A review of minibinder variants against a gammaproteobacterial sulfurtransferase

Target sulfurtransferase: MAVSASVQLPDGRSLALDEHGYLTDWTAWDGAVAEALARVDGMELTEAHWQVIELLRDYYRQYEIAPPMRALVGALKRRRPDLASSRVLYRLFPEGPARQASRYAGLPIPVSCI

Starting minibinder, 66 residues: SVREEFEEFVKENGLAEKEPDFAIALKNSIFHGEDGLEELAEEDPEAKELYEKFKDKIEELKRKAQ

Here is the predicted structure of the unmutated complex.
């Protein structure tokens, strides 16, 4: 028996999540989805979180993969050098930018080393 | 279990109190394959020292978690 999940948005939408809580259709994402998913974790998304989330979506739109930390840090150096370090990124996303931030960004779970 | 070994390692070395960011990066490296630990070690001399100090243990835990 498969158990499906969804996230219920204040605007009445109900969007499908996979068994790990990731949005199944990345094109259905908007900021309300990110806020709803972060709320489940008890996290408020600050301006700094949004910069990372938006950069991840831009990267995925271009490359169709989640960036490794080195690439994310490198991309941030041009846009927001104050966020461009692993230390800052792990403080913003303690469960890891690749996992936690990608989930809020509505992107597929990053492929771990097989 | 590898999770229990990791938690004991963190506790024995006081990493959660002394270097919480390193402990977070380490957990993600071991269990999720993130490269954030290596990036942190390149950014921060104190993190580099910890990485080199515990390199054998880190590699051991990574192997066990695969």
């Amino acid at each position: 028996m498969a158990v499906s999940a969804s996230v219920q948005l204040p605007d009445g939408r109900s969007l499908a999540l996979d068994e790990h809580g990731y949005l199944t259709d990345w094109t259905a994402w908007d900021g309300a989805v990110a806020e709803a998913l972060a709320r489940v974790d008890g996290m408020e998304l600050t301006e700094a979180h949004w910069q990372v989330i938006e950069l991840l979506r831009d990267y995925y739109r271009q490359y169709e993969i989640a960036p490794p930390m080195r690439a994310l840090v490198g991309a941030l150096k041009r846009r927001r050098p104050d966020l461009a370090s692993s230390r800052v990124l792990y403080r913003l996303f303690p469960e890891g930018p690749a996992r936690q931030a990608s989930r809020y960004a509505g992107l597929p779970i990053p492929v771990s080393c097989i | 279990s590898v999770r229990e070994e990791f938690e004991e390692f963190v506790k024995e070395n006081g990493l959660a109190e002394k270097e919480p960011d390193f402990a977070i990066a380490l957990k993600n490296s071991i269990f999720h394959g993130e490269d954030g630990l290596e990036e942190l070690a390149e950014e921060d001399p104190e993190a580099k020292e910890l990485y080199e100090k515990f390199k054998d243990k880190i590699e051991e835990l990574k192997r066990k978690a695969q």

The site on the target combined positive charge, from Arg70, Arg87, Arg91 and Arg99, with nonpolar surface at Pro68, Met69, Tyr90 and Pro94 and a small polar patch at Ser85 and Ser86. The starting binder met it mainly with helix 2, helix 3 and the loop between them, presenting mostly acidic side chains. All structures were modelled rather than measured, so every effect on binding should be read as a prediction.

Each variant was made from, and compared with, the working design, meaning the best design up to that point.

1. The first variant examined was H32G/E34G, and predicted binding was diminished. In the starting binder, His32 at the end of helix 2 had rested against target Arg99, while loop residue Glu34 had hydrogen bonded to target Tyr90 and the backbone of Ala98. The variant could not be placed reliably on the target. Glycine removed both side chains and may also have loosened the loop, but the effects of the two swaps could not be separated.

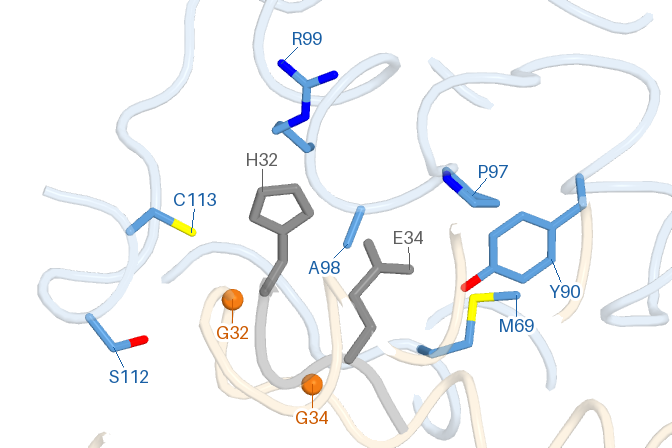
E34G and H32G are shown near target Tyr90, Ala98 and Arg99, with old side chains in gray, new ones in orange and target residues in blue. Each close-up shows one of several predicted models, with close polar atoms joined by dashes; the text follows the consensus of the predictions, so the two can differ.

2. Summed up in a word, the prediction for H32N/D35N was worse. Binder Asp35 had lain against target Pro68 and Met69 and hydrogen bonded to the backbone of Met69 and Arg70. No dependable complex emerged to show the new contacts. A neutral amide may accept those bonds less well than a carboxylate, and binder Asn32 offered less surface than histidine to target Arg99.

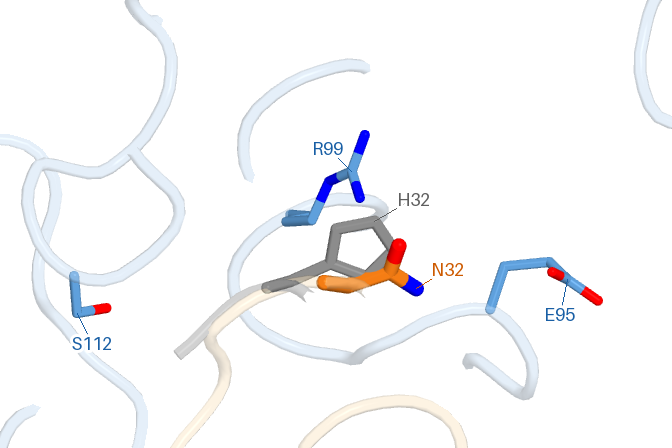
H32N is shown with target Glu95, Arg99 and Ser112.

3. Grafting G36V/E43Q onto the working design loosened its predicted grip. In binder helix 3, Gly36 had only grazed target Met69, Ser86 and Tyr90, while Glu43 had hydrogen bonded to both the side chain and backbone of target Ser86. The variant's binding position was uncertain. Valine may have crowded a close approach that glycine allowed, although the loss of charge at position 43 could also have contributed.

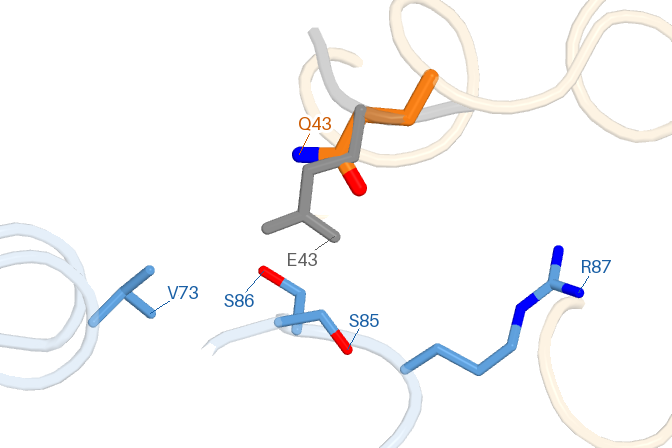
E43Q is shown beside target Ser85, Ser86 and Arg87.

4. N28V/E43Y left the design a weaker binder in the prediction, with no well-defined placement. Binder Asn28 in helix 2 had leaned on target Tyr90, and binder Glu43 on target Ser85 and Ser86. Valine has no side-chain hydrogen bonding group, and tyrosine brought a bulky ring to a small polar patch. Either swap could have been responsible.

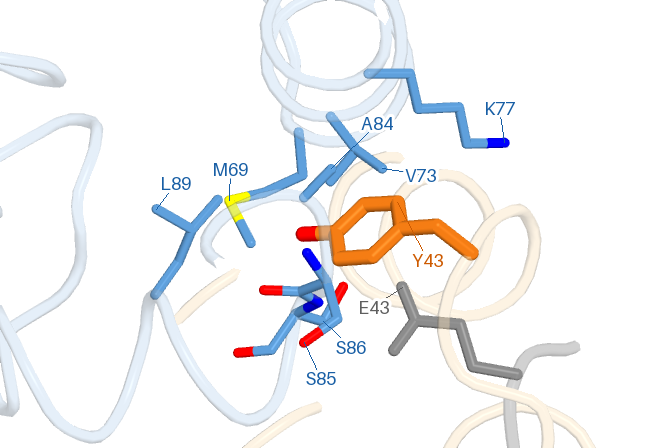
E43Y, laid onto the earlier design's pose, is shown near target Val73, Ser85 and Ser86.

5. Upon E34T, the complex was predicted to form less readily. This single swap showed that the binder's loop was sensitive at position 34, although it gave no trustworthy geometry to inspect. Short, branched and neutral, threonine probably could not reproduce the glutamate's hydrogen bonds to target Tyr90 and the Ala98 backbone.

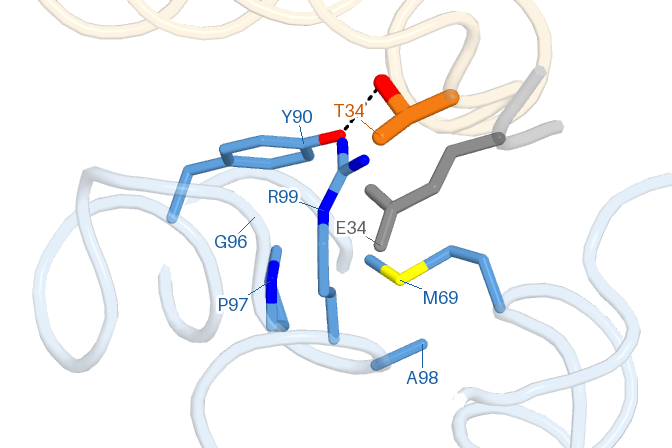
E34T is shown with target Met69, Tyr90 and Ala98.

6. When E34H was examined, computed binding was diminished, and the binder again had no reliable seat. Histidine can form hydrogen bonds, but its rigid, mostly neutral ring differs from the glutamate that had reached target Tyr90 and Ala98. Together with the threonine result, this suggested a preference for a carboxylate at binder position 34.

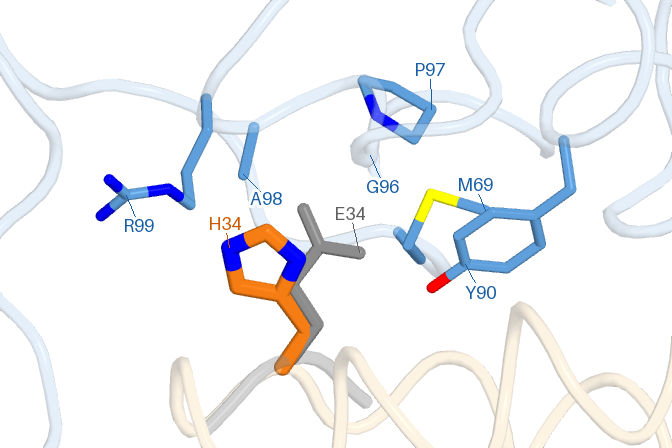
E34H, superimposed on the earlier design's pose, is shown with target Tyr90, Ala98 and Arg99.

7. In a word, the prediction for E43T was neutral. Binder Thr43 kept no steady contact with the target, giving up the glutamate's hold on Ser85 and Ser86, and binder Glu19 lost its salt bridge to target Arg87. However, binder Glu39 took over the hydrogen bonding to target Ser86, and binder Asp35 gained a salt bridge to target Arg70. These gains may have offset the losses. The swap was not carried forward.

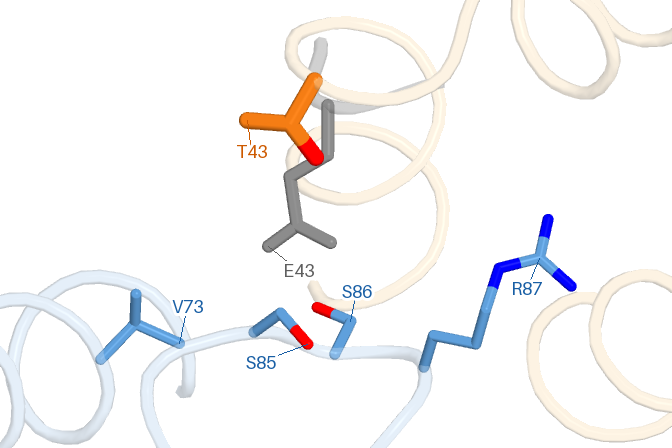
E43T is shown near target Val73, Ser85, Ser86 and Arg87.

8. Grafting D44E onto the working design left its predicted grip about the same. Binder Asp44, in the loop after helix 3, had formed a salt bridge with target Arg87. The longer glutamate kept that bridge and also lay against the arginine, while binder Glu19 lost its own bridge to it. Either acid seemed adequate here, and Asp44 was retained.

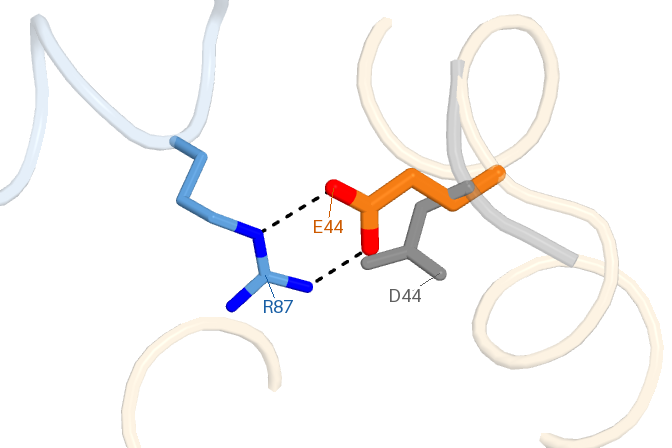
D44E is shown beside target Arg87.

9. E34D/D35E made for a weaker predicted binder, whose position on the target could not be settled. The binder's loop kept its charge, but the side chain that had reached target Tyr90 became shorter, and the one that had met the backbone of target Met69 and Arg70 became longer. The placement of the carboxylates therefore appeared to matter, though this pair did not reveal which swap was costly.

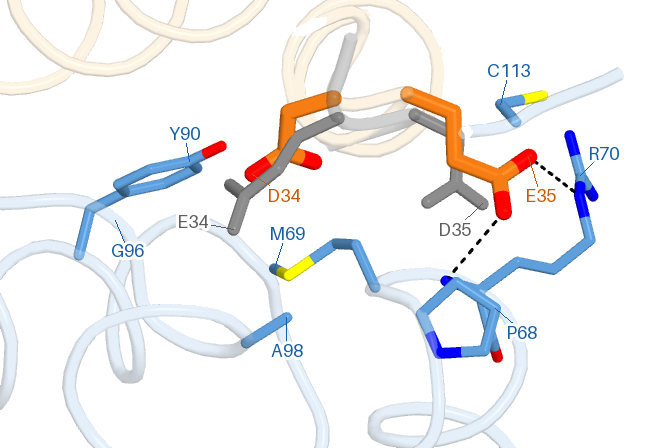
E34D and D35E are shown with target Pro68, Met69, Arg70 and Tyr90.

10. Upon D35W/E42Y, the complex was expected to form less readily. Both binder acids had engaged target Arg70, Asp35 through its backbone and Glu42, from helix 3, through a salt bridge. No credible arrangement was found for the variant. Large neutral rings were probably poor substitutes beside this positively charged part of the target.

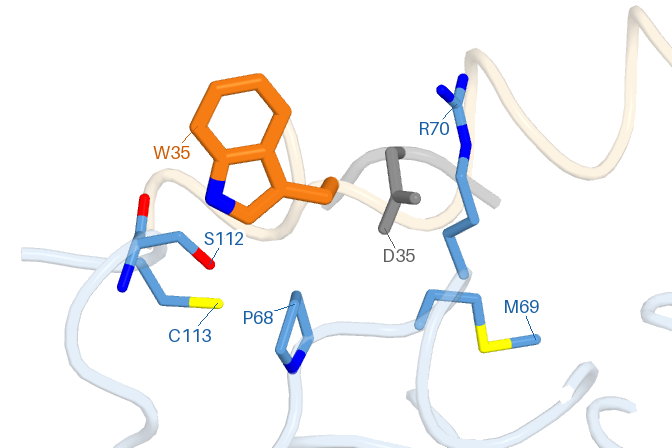
D35W is shown near target Pro68, Met69, Arg70 and Cys113.

11. D35W was then examined alone, and it diminished predicted binding. Even with binder Glu42 intact, the complex was poorly defined. Tryptophan's side chain cannot accept hydrogen bonds as aspartate does, so it probably forfeited the link to the backbone of target Met69 and Arg70, and its bulk may have been hard to accommodate beside Pro68.

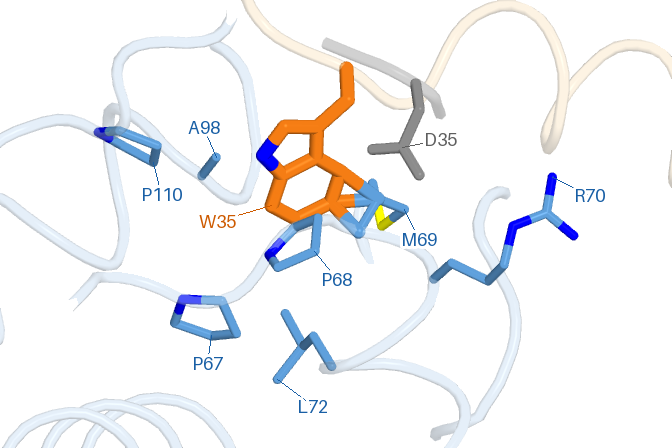
D35W is shown with target Pro67, Pro68, Met69 and Arg70.

12. For H32F/D35K, the one-word prediction was worse. Phenylalanine preserved a ring where binder His32 had met target Arg99, whereas lysine reversed the binder's charge near target Arg70. The new contacts could not be established. Trouble at position 35 would fit the other variants that replaced Asp35, but a cost from Phe32 was not excluded. The starting sequence remained the working design.

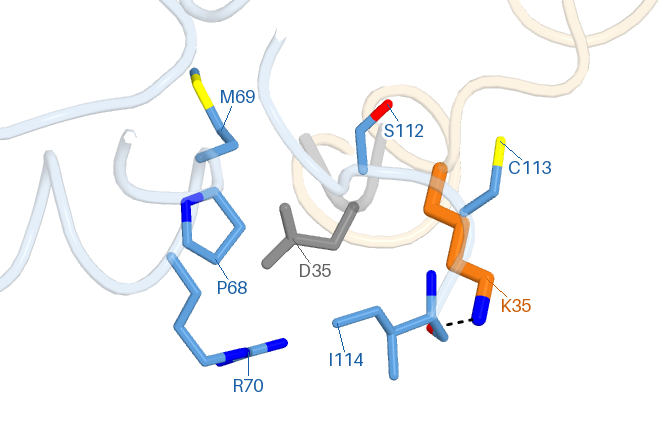
D35K is shown among target Pro68, Met69, Arg70 and Ser112.

13. Grafting I24R onto the working design improved its predicted grip. In binder helix 2, Arg24 lay against target Tyr90 and Pro94 just as isoleucine had, plausibly using the nonpolar stem of its side chain. Elsewhere, binder Glu39 came against target Met69 and binder Leu40 against target Ser86, while binder Glu43 lost its hydrogen bond to the Ser86 side chain. The contacts at position 24 did not themselves explain the gain. I24R was carried forward.

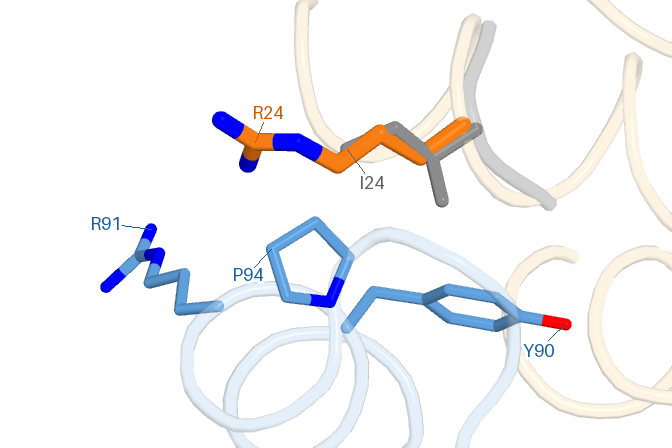
I24R is shown with target Tyr90, Arg91 and Pro94.

14. A25I/L40F left the design a stronger predicted binder. In binder helix 2, Ala25 had touched only target Tyr90, whereas isoleucine reached Ser86 as well. In helix 3, Phe40 kept leucine's contacts with target Ser86 and Arg87. Binder Asn28 traded a hydrogen bond to target Arg99 for one to the Pro94 backbone, binder Glu43 regained its bond to target Ser86, and binder Glu34 ceased to rest on target Met69 and Ala98. The larger nonpolar side chains may have filled the space around Ser86 more fully, though neither was tested alone. Both joined the working design.

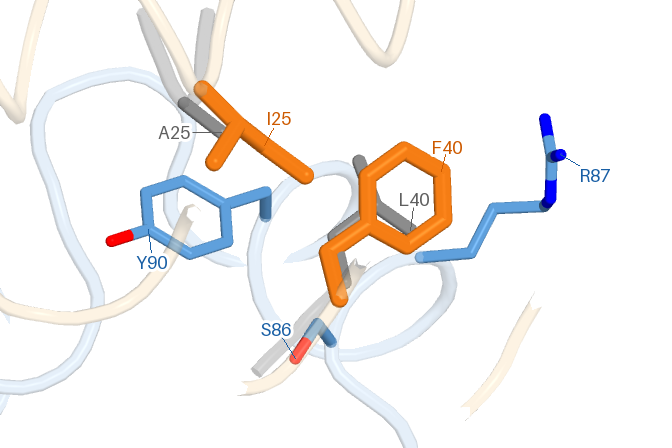
L40F and A25I are shown beside target Ser86, Arg87 and Tyr90.

15. Upon R24I/E34D, the complex was predicted to form far more readily, and this became the working design. The restored binder Ile24 still lay against target Tyr90 and Pro94. Binder Asp34 kept the hydrogen bond to Tyr90 but gave up glutamate's contacts with target Gly96 and Cys113 and its bonds to the backbone of Ala98 and Arg99. Next to it, binder Asp35 gained contact with target Pro68 and a hydrogen bond to the Arg70 backbone. The shorter acid may have let the loop sit better, but the contacts did not account for so large a gain. Neither swap could be credited alone, and context probably mattered, since arginine had earlier outranked isoleucine and E34D had fared worse when paired with D35E.

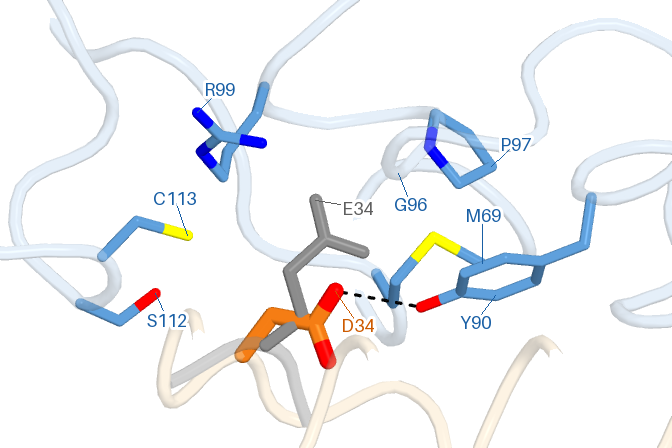
E34D is shown with target Met69, Tyr90, Gly96 and Arg99.

16. When H32W/D44N was examined, predicted binding was greatly diminished. Binder Trp32 still rested on target Arg99, but binder Asn44 lost the salt bridge to target Arg87 and only brushed it. Binder Glu19 regained a bridge to that arginine, yet binder Ile24, Ile25 and Glu39 lost contact with target Tyr90, Ser86 and Val73, respectively. The missing charge, the larger ring or both may have shifted the helices. Neither swap was kept.

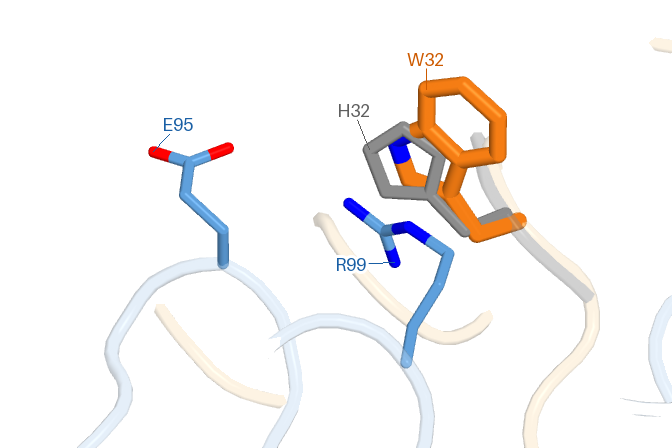
H32W is shown near target Glu95 and Arg99.

17. Put briefly, the prediction for E43A/D44K was far worse, and no convincing complex was obtained. Alanine removed the binder carboxylate that had hydrogen bonded to target Ser86, and lysine put a positive charge where binder Asp44 had paired with target Arg87. Repulsion was a plausible cause, although its share could not be separated from the loss of Glu43.

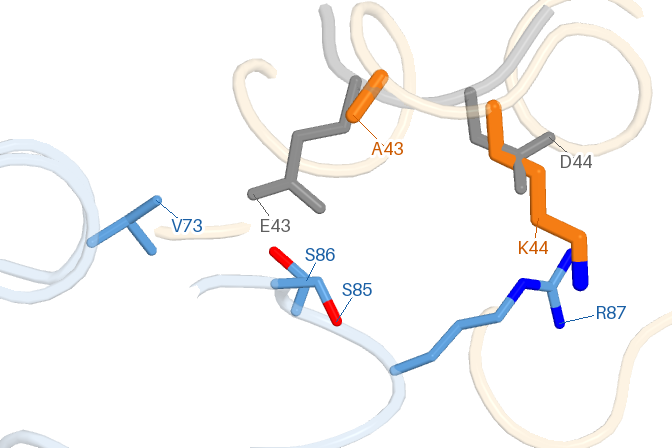
E43A and D44K, laid onto the earlier design's pose, are shown with target Ser85, Ser86 and Arg87.

18. Grafting I24F/E43T onto the working design greatly loosened its predicted grip. Binder Phe24 touched target Pro94 but no longer Tyr90, binder Thr43 had no lasting target contact, and binder Asp35 came away from target Pro68. New hydrogen bonds to target Ser86, from binder Glu39 and the Gly36 backbone, evidently did not compensate, nor did a salt bridge from binder Glu19 to target Arg87. Because E43T alone had been neutral, suspicion fell on phenylalanine, but Glu43 may have mattered more in this version of the binder.

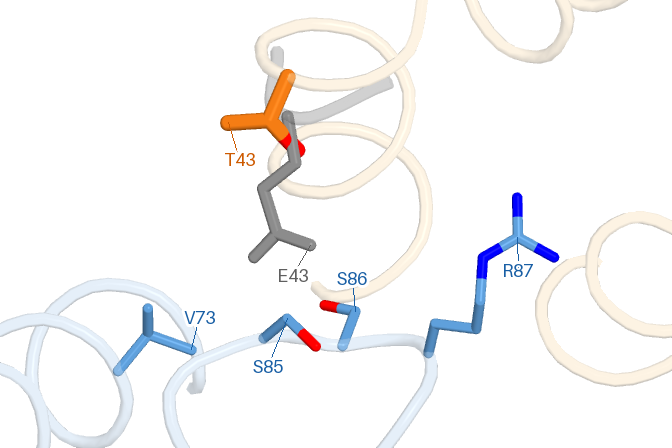
E43T is shown beside target Val73, Ser85, Ser86 and Arg87.

The best design overall was variant 15, which differed from the start by A25I/E34D/L40F. It was predicted to bind far better than the start, and its interface was modelled with confidence.

Final sequence: SVREEFEEFVKENGLAEKEPDFAIILKNSIFHGDDGLEEFAEEDPEAKELYEKFKDKIEELKRKAQ

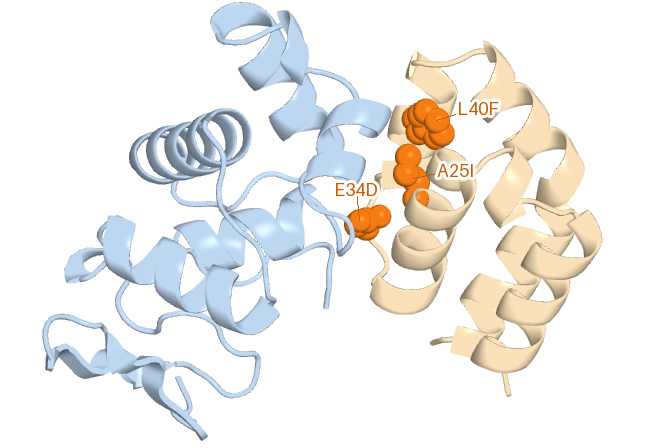
The whole final complex is shown with the target in pale blue, the binder in pale orange and the side chains that differ from the start as orange spheres.

The predictions favored a binder with a nonpolar centre surrounded by well-placed acids. At the centre, binder Ile24, Ile25 and Phe40 covered target Ser86, Arg87, Tyr90 and Pro94, and arginine also served at position 24 in earlier working designs. Binder Asn28 added contact with Tyr90 and hydrogen bonds to the backbone of target Pro94 and Gly96, while binder His32 lay against target Arg99. In the binder's loop, the favored arrangement was a carboxylate at position 34 for target Tyr90, aspartate in the best design, and Asp35 for the backbone of target Met69 and Arg70. Around the edge, binder Glu39 and Glu42 paired with target Arg70, Asp21 with target Arg87 and Arg91, and an acid at position 44 with target Arg87. Binder Glu43 bonded to target Ser86, though it was replaceable in the starting design.

The predictions disfavored threonine or histidine at binder position 34 and every variant that replaced Asp35. On the less direct evidence of paired swaps, they also argued against removing or reversing the charge at position 44, replacing His32, and introducing phenylalanine at 24 or valine at 28 or 36.